The target was the damage-inducible protein DinB from Thalassospira.

Target sequence: MNFNDYGRCMATFNSWQNSVLFDLCAQIGDLERRHDRGMFFGSIHNTLNHILYVDLRILTILRTGEAGPFEPTTIVADDFETLKAMRVEIDTEITEFVESTDHSWQDEIRELPFPDGVTRKLPRQLFLVQLFNHQTHHRSQITSELHKMGLDYGNTDVPYTPDLPLY

Starting minibinder sequence: MLTSEEILEIVKKEKDPDLTLELIRKLLREKKDFSSRDRIILDELYIILFKLRHKKRKKEEKQ

Predicted complex (target, then binder):
Amino acid sequence: MNFNDYGRCMATFNSWQNSVLFDLCAQIGDLERRHDRGMFFGSIHNTLNHILYVDLRILTILRTGEAGPFEPTTIVADDFETLKAMRVEIDTEITEFVESTDHSWQDEIRELPFPDGVTRKLPRQLFLVQLFNHQTHHRSQITSELHKMGLDYGNTDVPYTPDLPLY
Amino acid sequence: MLTSEEILEIVKKEKDPDLTLELIRKLLREKKDFSSRDRIILDELYIILFKLRHKKRKKEEKQ
């Protein structure tokens, strides 16, 4: 599996998981989404906004080589119907990005300073990997809460993705 | 060539999702160097685009 196949696979998986998650989040209602559950970002609502915010930042890194200032608690959309619509739009943008014929961005270098004083030179393609890893991480925080509420969020395994674009 | 700030002003005034997408793609295609301010504006342009598409879809559903 080459990196382009990886990207298409993970974009499809990601859209599937977000669709399931947002349908369940719609069912629990606005008060439950906003309730402070002691999550890292407090609530499901805040966590959903954080995922969307970081996706925008990573897409800008992939398109331009860097991102703007980081503010992890940014609320991109306070209204849930707007947030859900934007999730669909951003998942579409991710799919279009990985399906593009221009792959010159993948080998372009981004330099990251580390606390040990060493600057690491990392290919831009690593930030696509991080986009999917970061979404999975925060989705698991939300599905843990949904589980406590007695909701079934279904299968979360990549090989079970409907219509997987590998073969 | 329009600056990212001029594009943002046009997009906020015209409130047209098709024009907004066209201007975003023009900016990405034509601009060679992005400042930190340009990247903030790019993120804002995408947020505006998505909100405009959502409003248009809701309006069509009620007609």

All structures and changes in binding described here were predicted by computation, and none was checked by experiment.

The replacement F50I, in the binder's third helix, was predicted to diminish binding greatly. Phe50 had rested against Met86, Glu89, Ile90 and Glu93 on a target helix, and with isoleucine the binder could not be placed reliably. A shorter, branched side chain probably could not cover the surface that the flat ring had spanned. The starting sequence remained the working design.

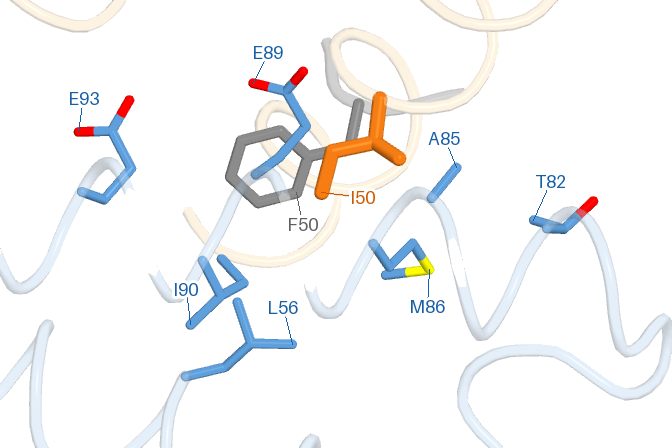
F50I is shown with the old side chain in gray, the new one in orange, and target residues including Met86, Glu89, Ile90 and Glu93 in blue. Here and below, any dashes link polar atoms that lie close in one sampled model; some don't hold up in repeat predictions, and the text doesn't count them.

L21H, in the binder's second helix, was computed to be favorable. Neither leucine nor histidine made a lasting contact with the target, so the contacts did not explain the gain. This variant became the working design, and His21 was carried forward.

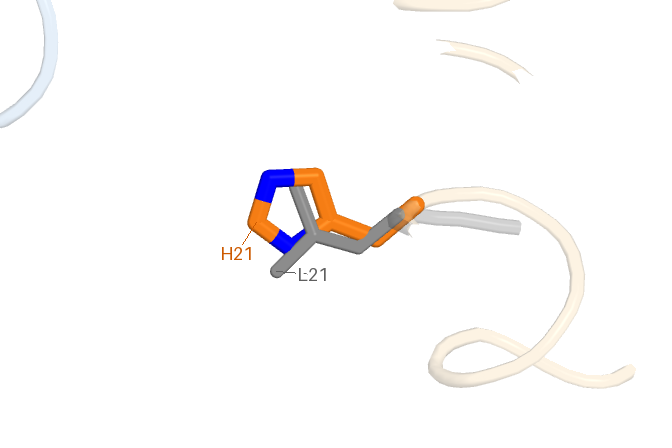
L21H is shown in close-up, with no target residue near enough to be drawn.

R53E, in the third helix, was far inferior to the working design by the score. The binder's Arg53 had formed a salt bridge with target Glu89, whereas the variant had no dependable docked arrangement. Reversing the charge likely turned attraction into repulsion beside the target's acidic Glu89 and Glu93, and the replacement was dropped.

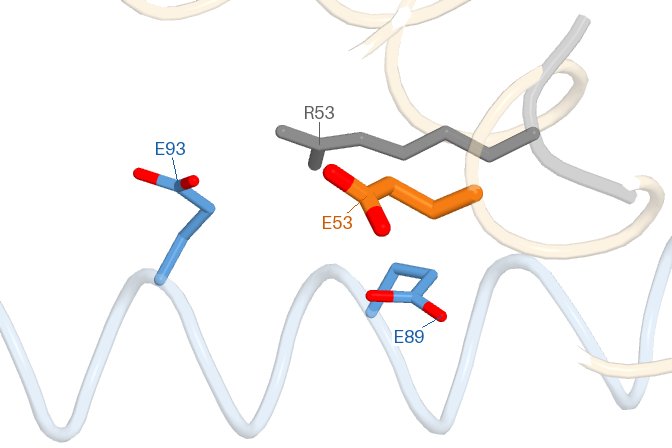
R53E is shown with target Glu89 and Glu93.

R53N was computed to be strongly unfavorable and was also set aside. The salt bridge to target Glu89 gave way to an uncertain model of the complex. Since asparagine is neutral, repulsion alone could not account for both losses at this position. The site appeared to need the positive charge of arginine, its reach, or both.

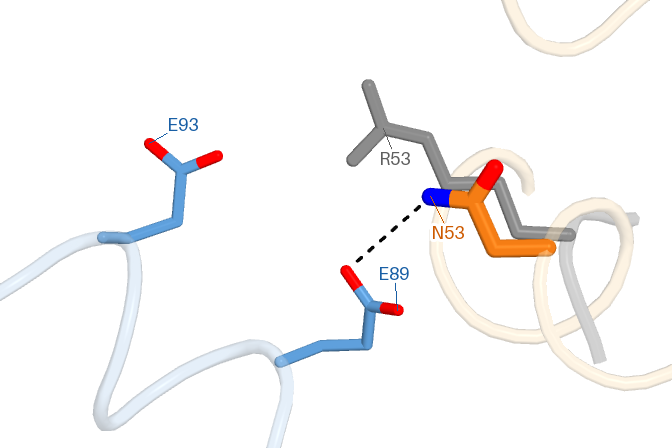
R53N is shown beside Glu89 and Glu93 of the target.

L42K, in the third helix, was predicted to diminish binding sharply. The binder's Leu42 had only grazed target Thr60 and Thr64, yet the lysine variant had no well-defined position on the target. Those light contacts hardly explained so large a loss. A positive charge near target Arg63 may have been costly, or leucine may have supported the binder's own fold. Leu42 was retained.

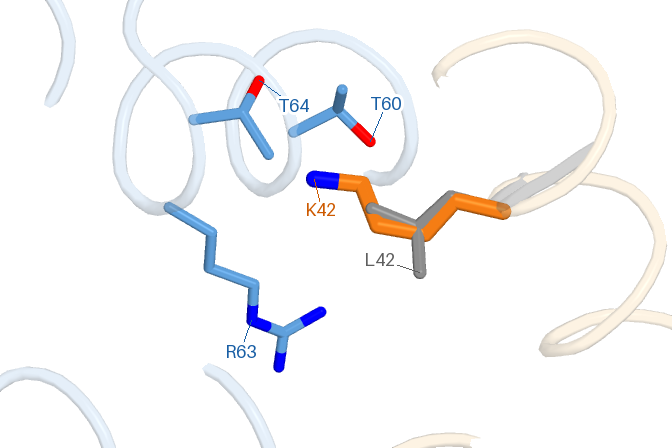
The L42K variant is laid onto the earlier design's pose, with target Thr60, Arg63 and Thr64 drawn.

With R57H, toward the end of the third helix, the design was far inferior by the score. The binder's Arg57 had joined Arg53 in pairing with target Glu89, but histidine only brushed that glutamate. Being shorter and mostly uncharged at neutral pH, it was presumably a poor substitute in the salt bridge. The working design kept Arg57.

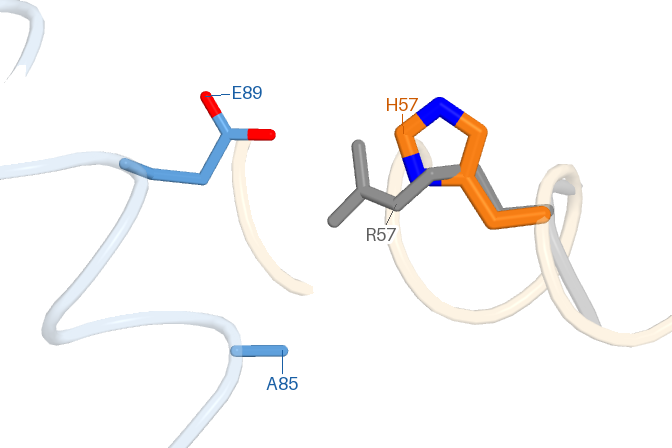
R57H is shown with target Ala85 and Glu89.

F34L, in the loop between the binder's second and third helices, was computed to be unfavorable and was not adopted. Both phenylalanine and leucine lay against target Thr64. Because the contact and its nonpolar character survived, the loss suggested that the broad shape of the ring mattered.

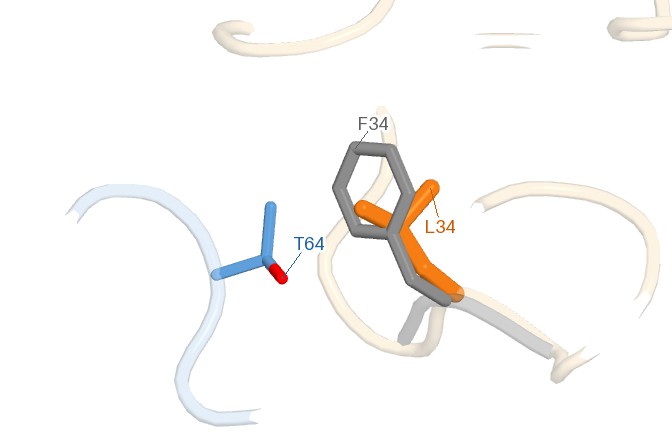
F34L is shown next to target Thr64.

L28T, in the second helix, was predicted to diminish binding by a wide margin. The binder's Leu28 had leaned on target Arg63, and with threonine no trustworthy placement emerged. Leucine can pack along the hydrocarbon portion of an arginine. Threonine is shorter, more polar and less suited to a helix, any of which could have contributed. Leu28 stayed.

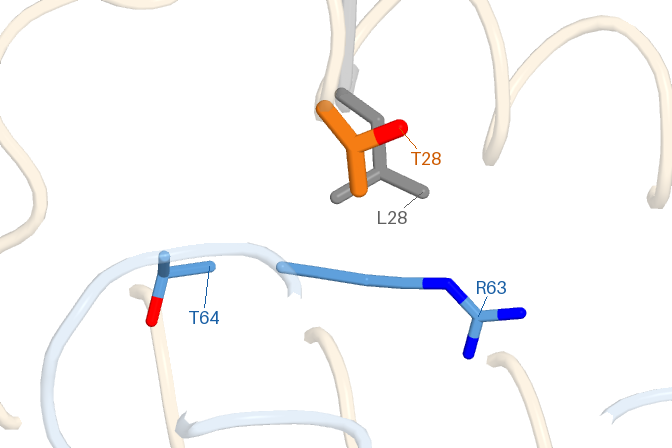
L28T is shown with Arg63 and Thr64 of the target.

The loop replacement F34S was far inferior by the score and was discarded. Where the binder's Phe34 had covered target Thr64, serine left the whole docking uncertain. This loss exceeded the one with leucine, plausibly because a small polar side chain preserved almost none of the ring's packing surface.

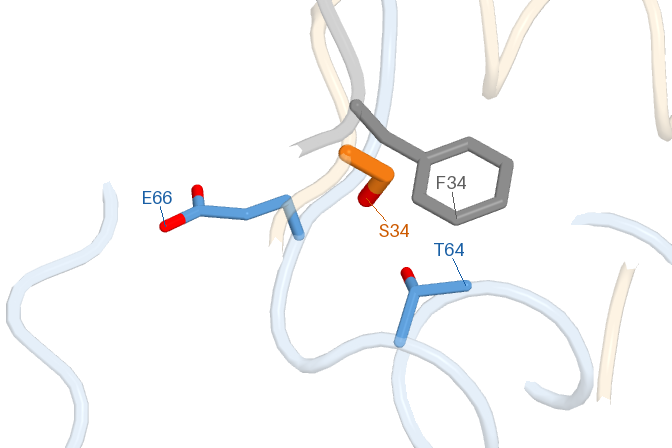
F34S is shown with target Thr64 and Glu66.

I40A, early in the third helix, was predicted to boost binding. The binder's Ile40 had pressed against Pro69 in a target loop, which alanine only skimmed. Less bulk may have let the helix sit more comfortably beside that loop, and alanine's strong helical preference may also have helped. Ala40 joined His21 in the working design.

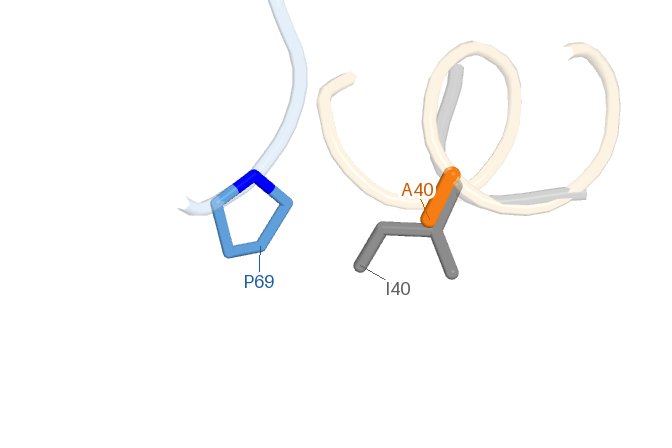
I40A is shown beside target Pro69.

H54I, in the third helix, was about level with the working design by the score. The binder's His54 had contacted target Glu81, Thr82 and Ala85, while isoleucine met Ala85, Met86 and Glu89 farther along the same helix. The binder's Lys51 also lost its packing against target Thr82. The gains and losses seemed to offset each other, and His54 was kept.

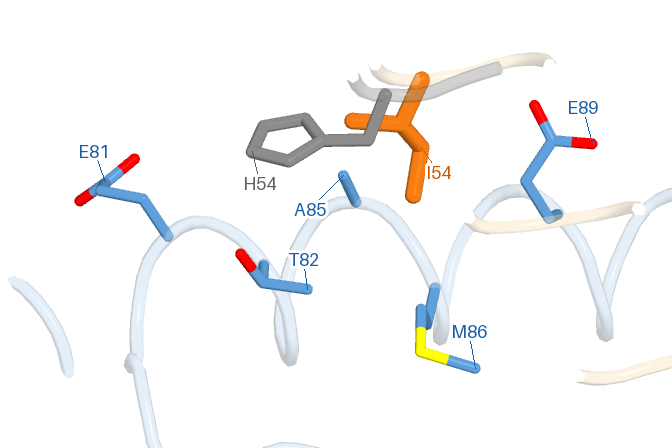
H54I is shown with target Glu81, Thr82, Ala85, Met86 and Glu89.

F34I was computed to be strongly unfavorable, leaving the working design unchanged. Isoleucine still touched target Thr64, as phenylalanine had, so the contacts gave no clear cause. Hydrophobicity alone was apparently insufficient, and branching next to the backbone may have suited this binder loop less well than the shape of leucine did.

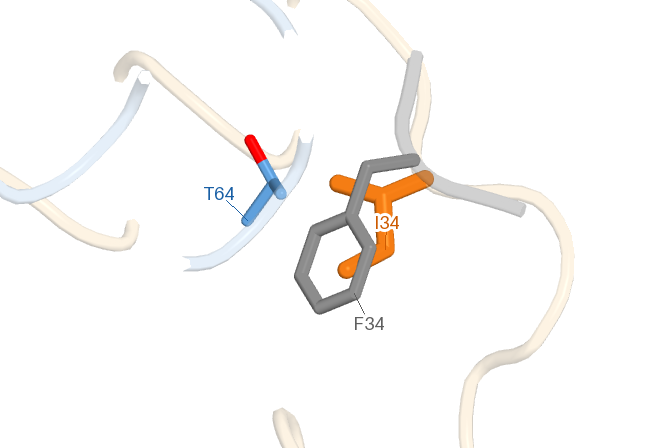
F34I is shown with Thr64 of the target.

F34Y was predicted to leave binding essentially unchanged. Tyrosine preserved the packing against target Thr64, and its hydroxyl brought no evident benefit. Set beside the losses with leucine, serine and isoleucine, this pointed to an aromatic ring as the useful feature at binder position 34. Phenylalanine remained in the working design.

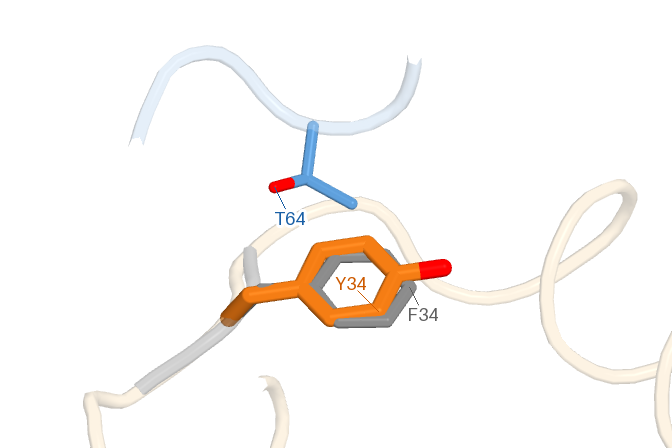
F34Y is shown alongside target Thr64.

R39E, near the start of the third helix, was far inferior by the score. The binder's Arg39 had packed against target Thr60, Glu66 and Ala67, with hydrogen bonds to the Thr64 side chain and the backbone of Thr64 and Glu66. Glutamate kept a hydrogen bond to Thr64 and lay against Thr64, Glu66, Ala67 and Gly68, but lost the backbone bonds. New packing of binder Leu42 on target Thr60 and binder Tyr46 on target Leu56 did not compensate. A negative charge beside target Glu66 was a likely liability, and the variant was dropped.

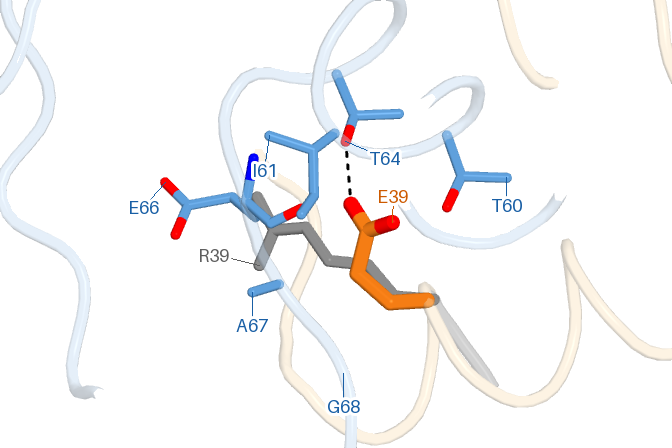
R39E is shown with target residues including Thr60, Thr64, Glu66, Ala67 and Gly68.

R39L was computed to be unfavorable and was not carried forward. Leucine contacted target Thr64, Glu66 and Gly68 but could make none of arginine's side-chain hydrogen bonds. It seemed to leave bulk against the target loop without the polar interactions that had offset it. Its lack of charge may explain why it cost less than glutamate.

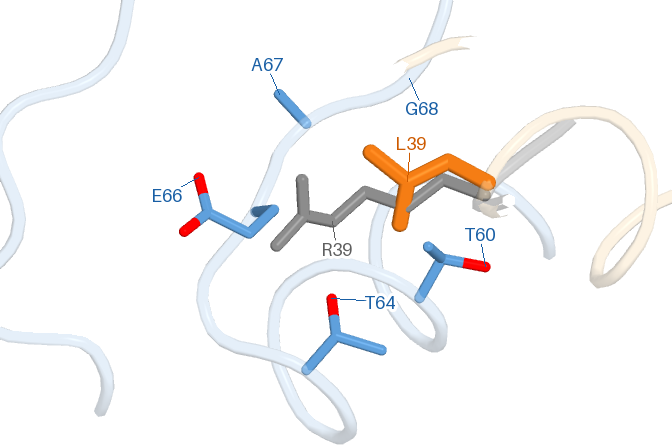
R39L is shown among target Thr60, Thr64, Glu66, Ala67 and Gly68.

R25Y, in the second helix, was predicted to diminish binding. The binder's Arg25 had no persistent target contact in the working design, although it had formed a salt bridge with target Glu96 in the starting model. Tyrosine made only glancing contact with target Glu93 and Glu96. Losing a positive charge near these acidic residues may have weakened a longer-range attraction, and Arg25 was retained.

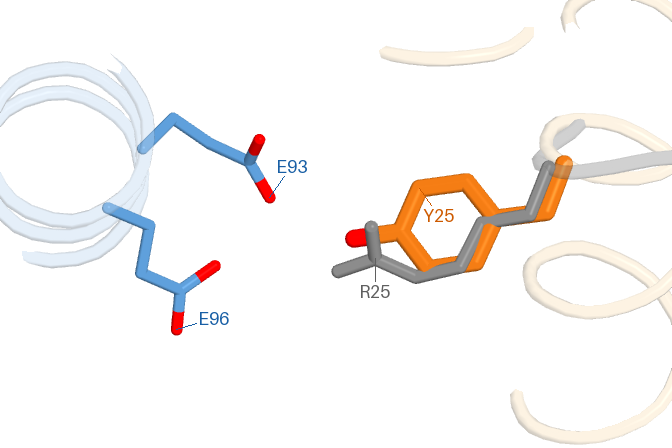
R25Y is shown with target Glu93 and Glu96.

R39W was computed to be highly unfavorable and was rejected. Arginine's packing and hydrogen bonds around target Thr64 and Glu66 gave way to a complex that could not be modelled with confidence. The large, rigid indole probably had too little room where the binder's helix approached the target loop.

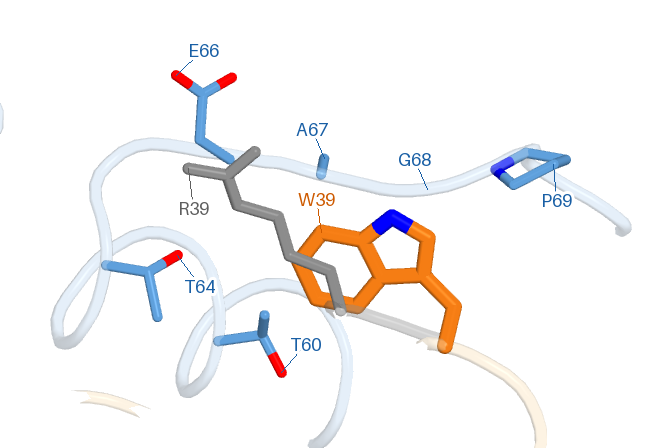
R39W is shown with target Thr60, Thr64 and the stretch from Glu66 to Pro69.

R39A was predicted to boost binding greatly. Alanine gave up arginine's hydrogen bonds and its contact with target Thr60 but still sat against target Glu66 and Ala67. Around it, binder Phe34 gained packing on target Glu66, binder Ser36 formed a hydrogen bond to the backbone of target Ala67, and binder Leu42 settled against target Thr60. A small side chain likely allowed a closer fit than arginine, glutamate, leucine or tryptophan had permitted. Ala39 entered the working design.

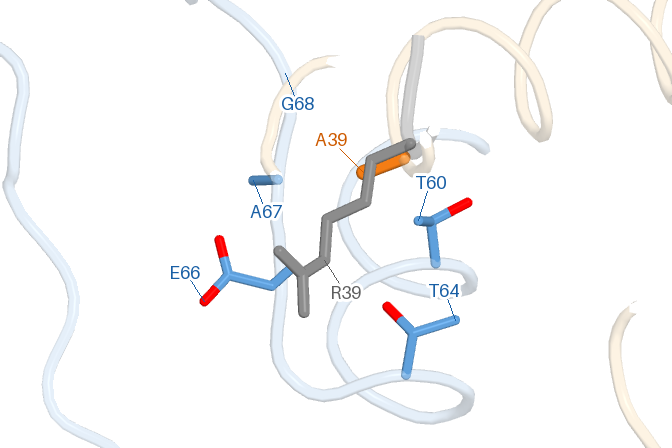
R39A is shown with target Thr60, Thr64, Glu66, Ala67 and Gly68.

F50V was far inferior to the new working design by the score. Valine kept contact with target Met86 and Glu89 but no longer reached Ile90 or Glu93. The binder's Tyr46 picked up packing against target Glu93 without making up the difference. As with isoleucine, a small branched side chain appeared unable to replace the ring, so Phe50 stayed.

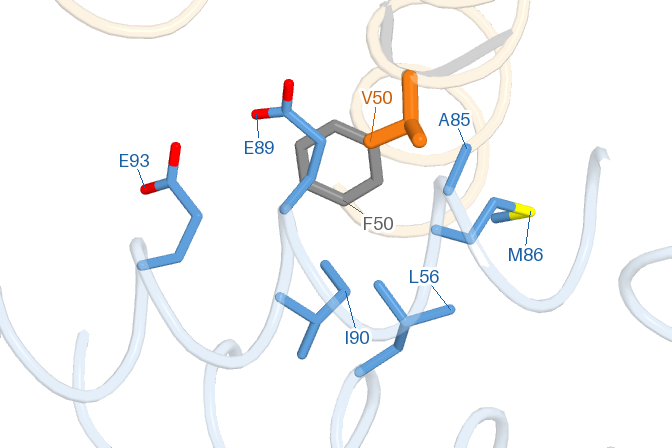
F50V is shown with target residues including Met86, Glu89, Ile90 and Glu93.

The best design overall was L21H/R39A/I40A, which was far superior to the start by the score and had a confidently predicted interface.

Final sequence: MLTSEEILEIVKKEKDPDLTHELIRKLLREKKDFSSRDAAILDELYIILFKLRHKKRKKEEKQ

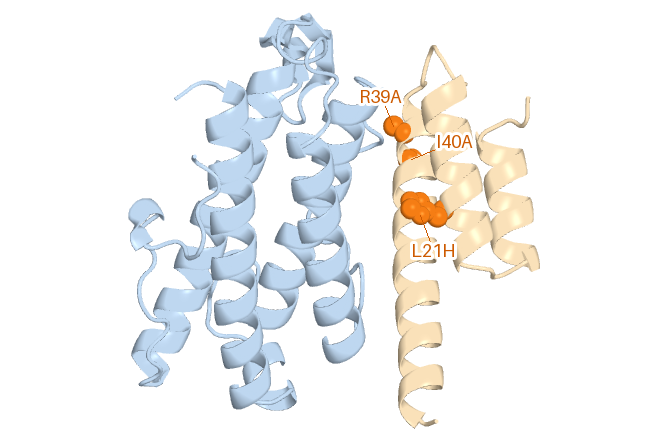
The whole final complex is shown with the target in pale blue, the binder in pale orange, and the side chains changed by L21H/R39A/I40A as orange spheres.

The predictions favored a binder whose third helix carried most of the interface, with an aromatic residue and positive charges facing the target helix that holds Met86 and Glu89. Binder position 50 did best with phenylalanine, spanning target Met86, Glu89, Ile90 and Glu93, and positions 53 and 57 with arginines paired to target Glu89. Position 54 accepted either histidine or isoleucine. In the final model, binder Asp43 and Tyr46 formed hydrogen bonds to target Thr60 and Arg63, respectively. Binder Ile47 packed against target Leu56, Val76 and Met86, while binder Lys51 met target Thr82, Met86 and the Val76 backbone. These last binder positions were never varied, so their preferences remained untested.

Opposite the target loop from Glu66 to Pro69, the predictions favored small side chains, with alanine at binder positions 39 and 40 even at the expense of direct contacts. Around target Thr60, Arg63 and Thr64, they favored leucine at binder positions 28 and 42 and an aromatic ring at 34. Binder Arg25 and His21 were also preferred, despite having no steady contact in the final model. The choices computed to be worth avoiding in the binder were bulky or acidic residues at 39, nonaromatic residues at 34, small branched residues at 50, threonine at 28, lysine at 42, and loss of the arginines facing the target's glutamates at binder positions 25, 53 and 57.